# Side-chain swaps in a minibinder against a DUF1795 protein

The target is a DUF1795 domain-containing protein from Gemmatimonadota.

Target sequence: MTFRDPEGRFSLQLPSGWLAEPDPEAGGVEVYHPDGAGTLHLLGFAGNPDDFLDPAEELYAFLDEQDVELQDEEVEDLELADDAELAYTEYVAETDDEEDDEPTFHIMAVATSPGTLVFASYTCPAGEEDRERGTVLSTLGSLRLGDNT

Starting binder: SEWERVRELIEEAQREKRKLEEAGIPIPPMLNAVLFFLARNPGFLSPEDAMRQIEELIAAFRRLRRRN

Computed backbone of the complex, before any changes:
């Protein structure tokens, strides 16, 4: 099933049994399975079609800003259709809050095409990532951006 | 100018984020990403779209503070 961003910034293929719901707080969409381990958030920006941002550069800069230390400097590419590009990374974050009780697993991705940028973030409890990791990456690989949605 | 207003809104969003951090209130990662992208790439969006997105972000930060 195809989810289409209401403002036409991107589309993706929803896995069987997964839902897509608007996020009234941050905007964008939450994509998840009701019996699943975590949630994939996506938010798109549409702007000047002459601007084609490098997704890996944007992702590295964001991770540096968030003080995320990547083991082995691993930002990966996913092949997208048309003239879109996607970079992603995976990491486990320990909470620094007063409880210190549950690390989380993350997939953070940036996808770009001319005039379009999509941020995507998947989060689940650390140790549960194998349940959905392949499905999340396949879903991100189905992204179409901008005029190709 | 509209770009001056965009810059002012980004600064306001950054102040609201700092208030949450000082209060120890967790910030959803997507809100951090939105602020980062808008501050890093100010010319990517039209000024109208940037102002709208940043205003929504500021409102989201304020709602988080009120709930906690």
């Amino acid at each position: 099933m195809t989810f289409r961003d209401p403002e036409g910034r991107f589309s993706l293929q929803l896995p069987s049994g997964w839902l897509a719901e608007p996020d009234p707080e941050a905007g964008g969409v939450e994509v998840y399975h009701p019996d699943g381990a975590g949630t994939l958030h996506l938010l798109g920006f549409a702007g000047n079609p002459d601007d084609f941002l490098d997704p890996a550069e944007e992702l590295y800069a964001f991770l540096d800003e968030q003080d995320v230390e990547l083991q082995d400097e691993e930002v990966e590419d996913l092949e997208l259709a048309d003239d879109a590009e996607l970079a992603y990374t995976e990491y486990v974050a320990e909470t620094d809050d007063e409880e210190d009780d549950e690390p989380t697993f993350h997939i953070m991705a940036v996808a770009t095409s001319p005039g379009t940028l999509v941020f995507a973030s998947y989060t689940c409890p650390a140790g549960e990532e194998d349940r959905e990791r392949g499905t999340v990456l396949s879903t991100l690989g189905s992204l179409r951006l901008g005029d190709n949605t | 100018s509209e770009w001056e207003r965009v810059r002012e809104l980004i600064e306001e969003a950054q102040r609201e984020k700092r208030k949450l951090e000082e209060a120890g209130i967790p910030i959803p990662p997507m809100l951090n990403a939105v602020l980062f992208f808008l501050a890093r790439n100010p010319g990517f969006l039209s000024p109208e779209d940037a102002m709208r997105q940043i205003e929504e972000l500021i409102a989201a930060f304020r709602r988080l503070r009120r709930r906690n």

All structures and binding outcomes here are predictions, with no experimental measurements behind them.

## Threonine in place of Val34

What does this swap in the binder's second helix do?

Computed binding holds steady, so the start remains the running best. Valine rests against target Phe45, whereas threonine, similar in size but more polar, only grazes target Leu43 and Phe45.

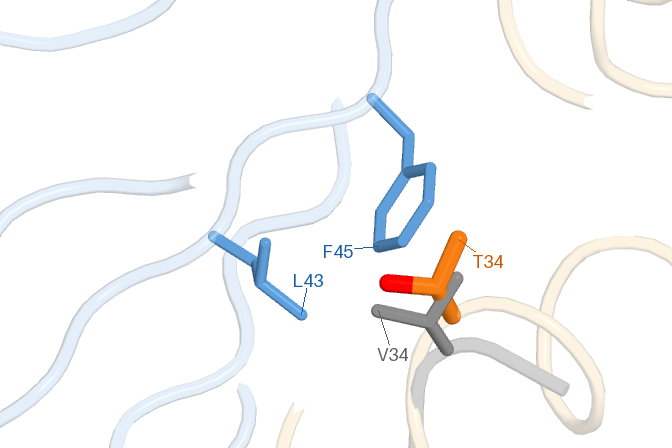
Threonine (orange) in place of Val34 (gray), with target Leu43 and Phe45 (blue). In every panel, a dashed line is a polar contact in that particular model; the text goes by what most predictions agree on, which may be fewer bonds.

## Arginine in place of Leu31, valine in place of Arg63

What if the second helix gains a charge and the third loses one?

Computed binding goes down. Arg31 keeps leucine's contact with target Ala26 and hydrogen-bonds to the backbone of target Glu25, while Val63 loses arginine's faint touch on that glutamate. These contacts leave the drop unexplained.

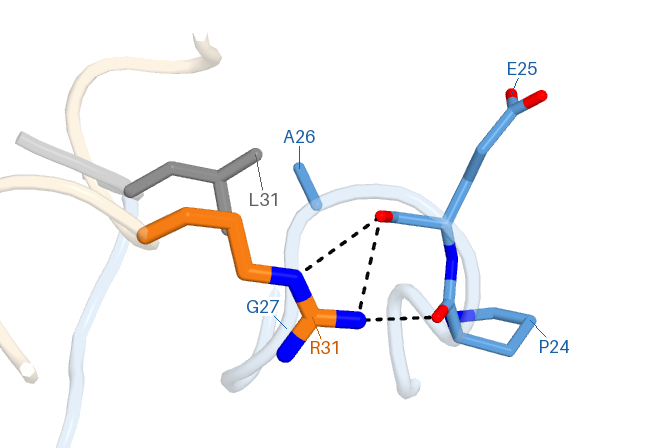
Arginine in place of Leu31, with target Glu25 and Ala26.

## Proline in place of Arg40, glutamate in place of Arg63

How does the binder fare without these helical arginines?

This variant lowers computed binding. Pro40 gives up a salt bridge to target Glu58 and contact with target Ala61, and Glu63 no longer brushes target Glu25. Proline may distort the helix, or glutamate may be repelled by the acidic target loop.

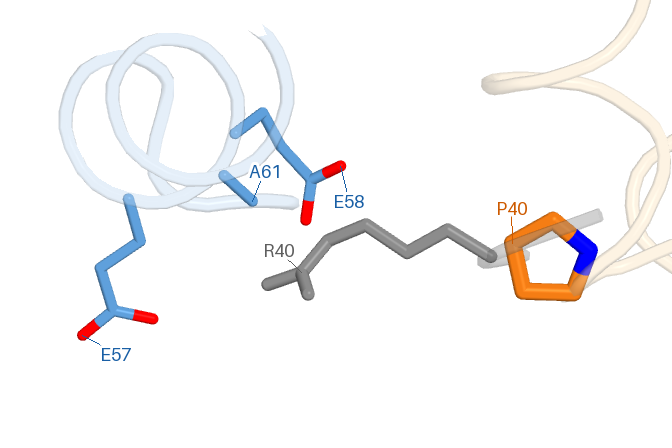
Proline in place of Arg40, with target Glu58 and Ala61.

## Histidine in place of Asn41

Does a ring in the loop after the binder's second helix matter?

Computed binding goes up, and His41 joins the running best. Like asparagine, it touches target Leu53 and hydrogen-bonds to target Glu58, but it also lies against that glutamate. The ring plausibly adds contact surface while preserving the polar interaction.

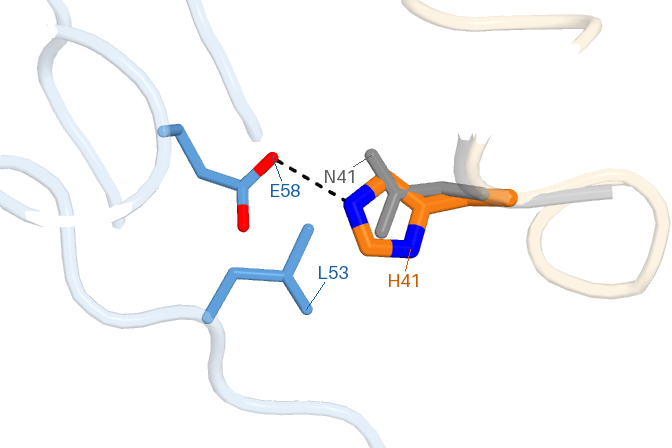
Histidine in place of Asn41, with target Leu53 and Glu58.

## Glutamate in place of Gln53

What follows from making this third-helix position acidic?

Computed binding is about the same, and the swap is set aside. Glutamine leans on target Phe45; glutamate only skims it and target Arg9, forming no salt bridge despite the opposite charges.

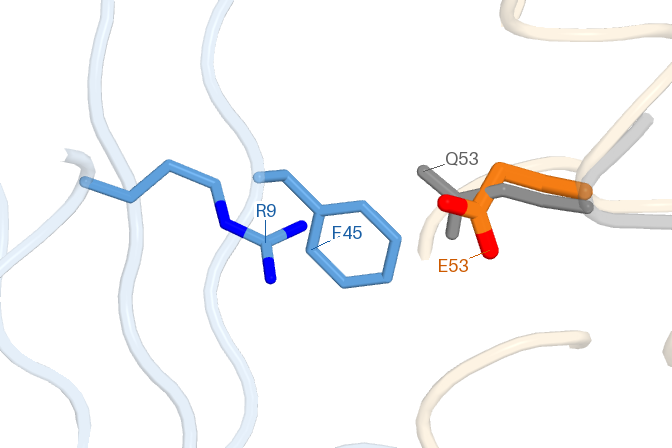
Glutamate in place of Gln53, with target Arg9 and Phe45.

## Arginine in place of Leu45

How does a positive charge fare in the binder's loop?

Down goes computed binding. Arginine retains leucine's contact with target Phe45, adding a salt bridge to target Glu7 and a backbone hydrogen bond to target Ala46. However, it also approaches target Arg9, and repulsion may outweigh those additions.

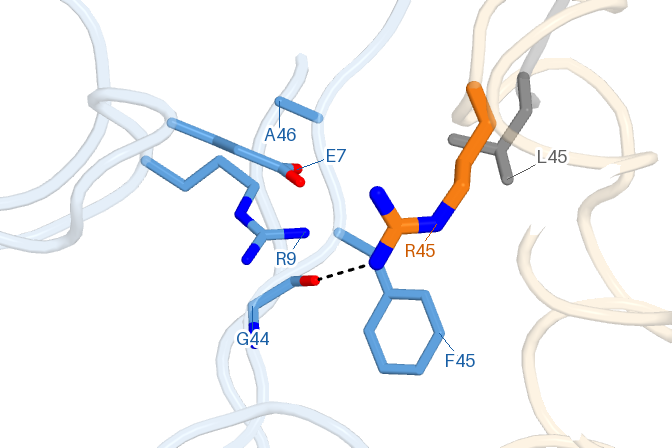
Arginine in place of Leu45, with target Glu7, Arg9 and Phe45.

## Tyrosine in place of Phe36, valine in place of Phe44

What happens when these helix and loop phenylalanines change together?

Computed binding goes down sharply. Tyr36 keeps target Ala61, Phe62 and Glu65 but loses Phe119. Binder Phe44 spans target Phe45 through Gly47, Asp51, Leu53, Gly115 and Thr116; valine reaches only Phe45 and loses the backbone hydrogen bond to target Asn48. That vacated site is the likelier cause, though neither swap is isolated.

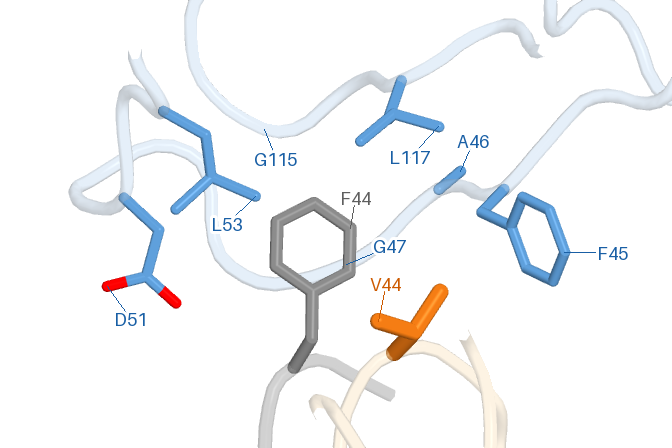
Valine in place of Phe44, with target Phe45, Asp51 and Leu53.

## Histidine in place of Phe44, phenylalanine in place of Gln53

What about a polar ring in the loop and a nonpolar one in the third helix?

Computed binding stays level, and neither swap is kept. His44 covers less surface than phenylalanine but preserves the backbone bond to target Asn48, adding hydrogen bonds to target Asp51 and Gly115. Phe53 touches target Leu43 as well as Phe45. Gains and losses may cancel.

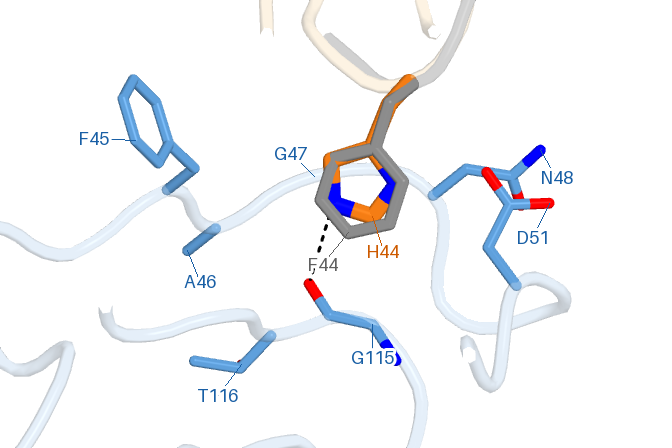
Histidine in place of Phe44, with target Asn48, Asp51 and Gly115.

## Leucine in place of Arg40, tyrosine in place of Phe44

Does removing a helix charge while adding a loop hydroxyl change anything?

Computed binding hardly moves, so the running best stands. Leu40 forfeits the salt bridge to target Glu58. Tyr44 retains much of phenylalanine's packing, trading the bond to target Asn48 for hydrogen bonds to the backbone of target Gly115 and Thr116. Either the bridge is dispensable or tyrosine may compensate.

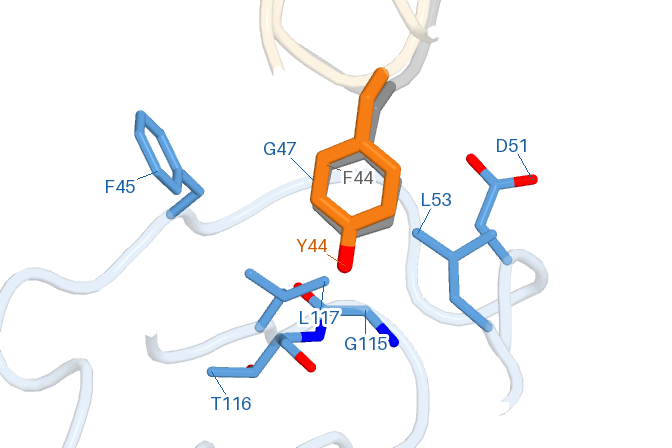
Tyrosine in place of Phe44, with target Gly115 and Thr116.

## Threonine in place of Val34, glutamate in place of Gln53

What do these two earlier helix swaps do together?

Computed binding goes up, and both enter the running best. Position 34 shifts from target Leu43 to Phe45, while Glu53 loosens its contact with that ring and brushes target Arg9. Binder Met30 picks up target Leu43. Neither swap helped alone, suggesting cooperation around target Phe45, although threonine's solo test preceded binder His41.

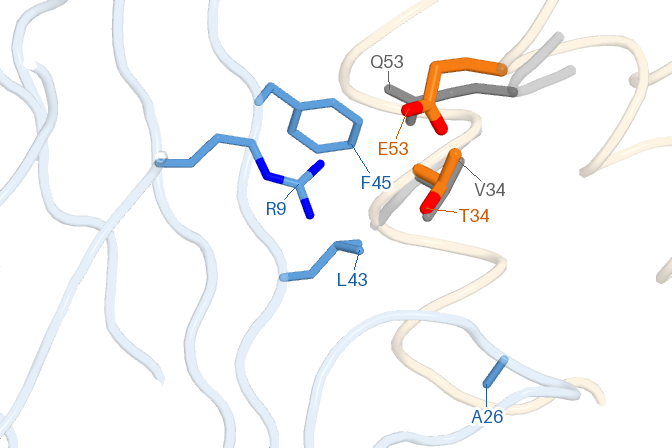
Threonine in place of Val34 and glutamate in place of Gln53, with target Arg9, Leu43 and Phe45.

## Isoleucine in place of Met30, asparagine in place of His41

What comes of branching a second-helix side chain and restoring the loop's asparagine?

There is little change in computed binding, and neither swap carries forward. Ile30 keeps target His41 and exchanges target Leu43 for Phe119 and Ala120. Binder Asn41 still hydrogen-bonds to target Glu58 but lacks histidine's packing. The swaps may offset each other.

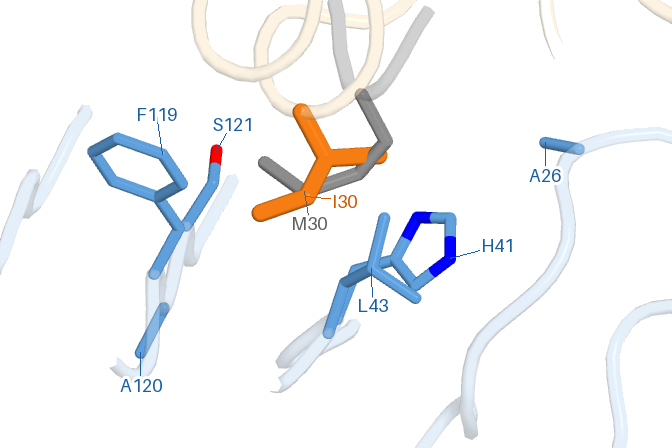
Isoleucine in place of Met30, with target His41, Leu43, Phe119 and Ala120.

## Methionine in place of Ala33, glutamine in place of Phe44

How do flexible side chains fare at these helix and loop positions?

They send computed binding far down. Met33 meets target Phe62 and Phe119 as alanine does, but binder Phe36 and Phe37 both lose target Phe119, suggesting crowding. Gln44 retains only the bond to target Asn48 and contact with target Asp51. Either swap could be responsible.

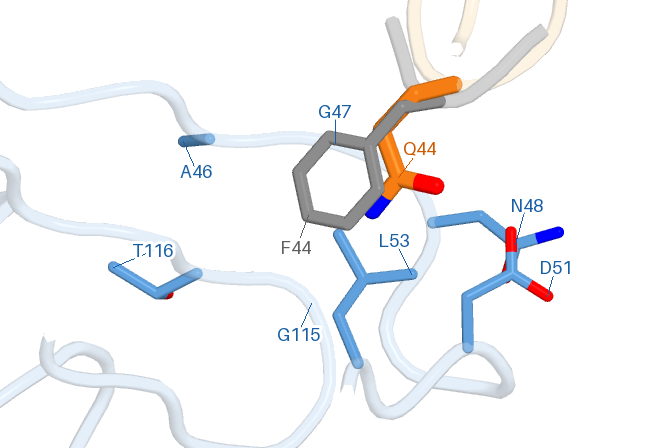
Glutamine in place of Phe44, with target Asn48 and Asp51.

## Glycine in place of Arg63, lysine in place of Arg67

How sensitive is the end of the third helix?

Computed binding is essentially unchanged, as is the running best. Lys67 maintains arginine's salt bridge to target Glu25, and Gly63 sacrifices only glancing contacts with target Pro24 and Glu25. One positive charge may suffice here.

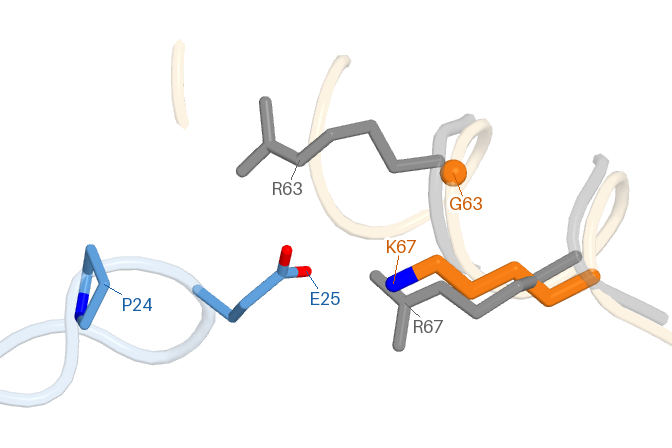
Glycine in place of Arg63 and lysine in place of Arg67, with target Pro24 and Glu25.

## Tryptophan in place of both His41 and Leu45

What do two large rings do in the binder's loop?

Computed binding falls steeply. Trp41 keeps histidine's partners, and Trp45 extends beyond target Phe45 to Ala46 and Leu117. Elsewhere, binder Asn32 loses its hydrogen bond to target Gln66, and binder Phe36 leaves target Phe119. The combined bulk may unseat the second helix.

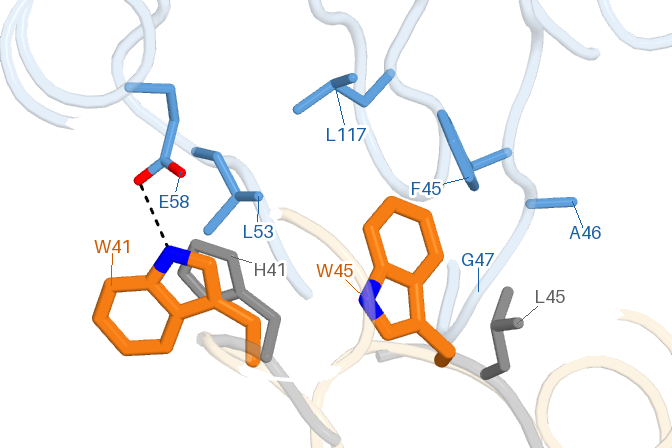
Tryptophan in place of His41 and Leu45, with target Phe45, Leu53, Glu58 and Leu117.

## Threonine in place of Pro29

What results from replacing proline early in the second helix?

Computed binding goes up, making this variant the running best. Proline scarcely reaches target Phe62, whereas threonine settles against it, and binder Met30 gains target Ala120 and Ser121. A less constrained backbone may let both residues fit more closely.

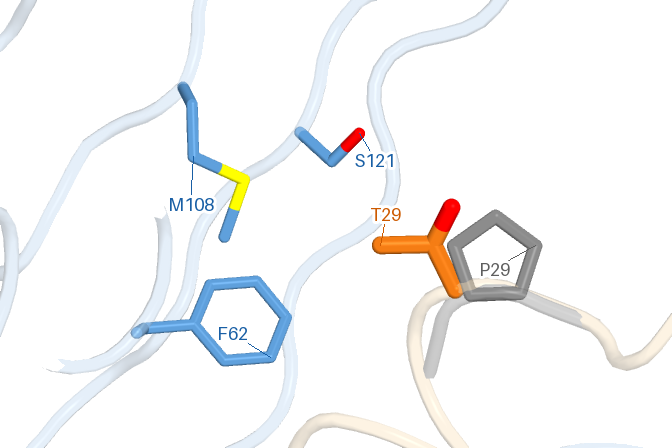
Threonine in place of Pro29, with target Phe62, Met108 and Ser121.

## Serine in place of Phe37

What if this second-helix ring becomes small and polar?

Computed binding stays about level, and the swap is not kept. Phenylalanine presses against target Phe45, Leu117 and Phe119, which serine merely grazes. Binder Phe44 gains contact with the first two, perhaps compensating.

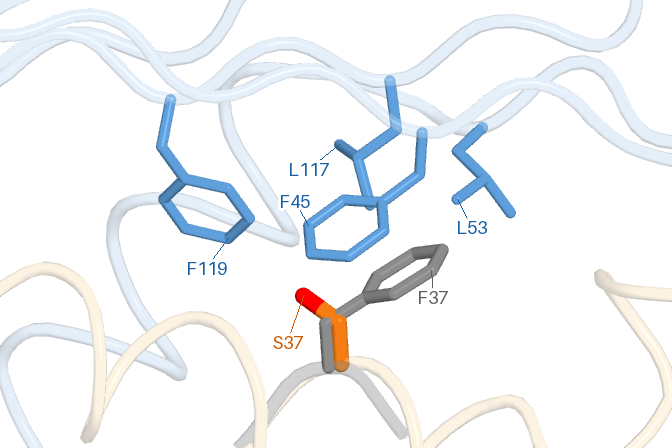
Serine in place of Phe37, with target Phe45, Leu117 and Phe119.

## What this target wants from a binder

The best design overall carries Thr29, Thr34, His41 and Glu53, with computed binding far above the start and a confidently predicted interface.

Final sequence: SEWERVRELIEEAQREKRKLEEAGIPIPTMLNATLFFLARHPGFLSPEDAMREIEELIAAFRRLRRRN

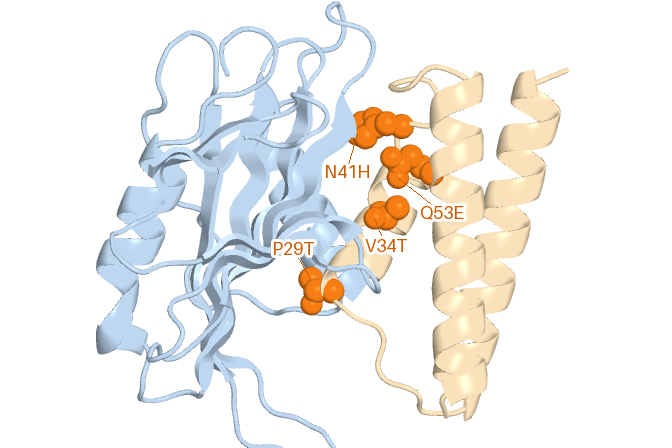
The final complex, with the target pale blue, the binder pale orange and side chains that differ from the start as orange spheres.

The predictions favor a largely nonpolar helix face: Met30 on the target's strands, small Ala33 and aromatic Phe36 against target Phe62 and Phe119, and Thr29 beside target Phe62. Binder Phe37 shares this face but tolerates serine. Near target Phe45, binder Thr34 and Glu53 are favored as a pair.

In the binder's loop, they favor histidine at 41, against target Leu53 and Glu58, and apparently an aromatic ring at 44, although that position only changes alongside others. Positive side chains at 40 and 67 complement target Glu58 and Glu25, without being shown essential.

They disfavor arginine at binder position 45, paired tryptophans at 41 and 45, and the variants lacking a ring at 44. Arg31, Met33 and Pro40 also warrant caution, though each lowers computed binding only as part of a tested pair.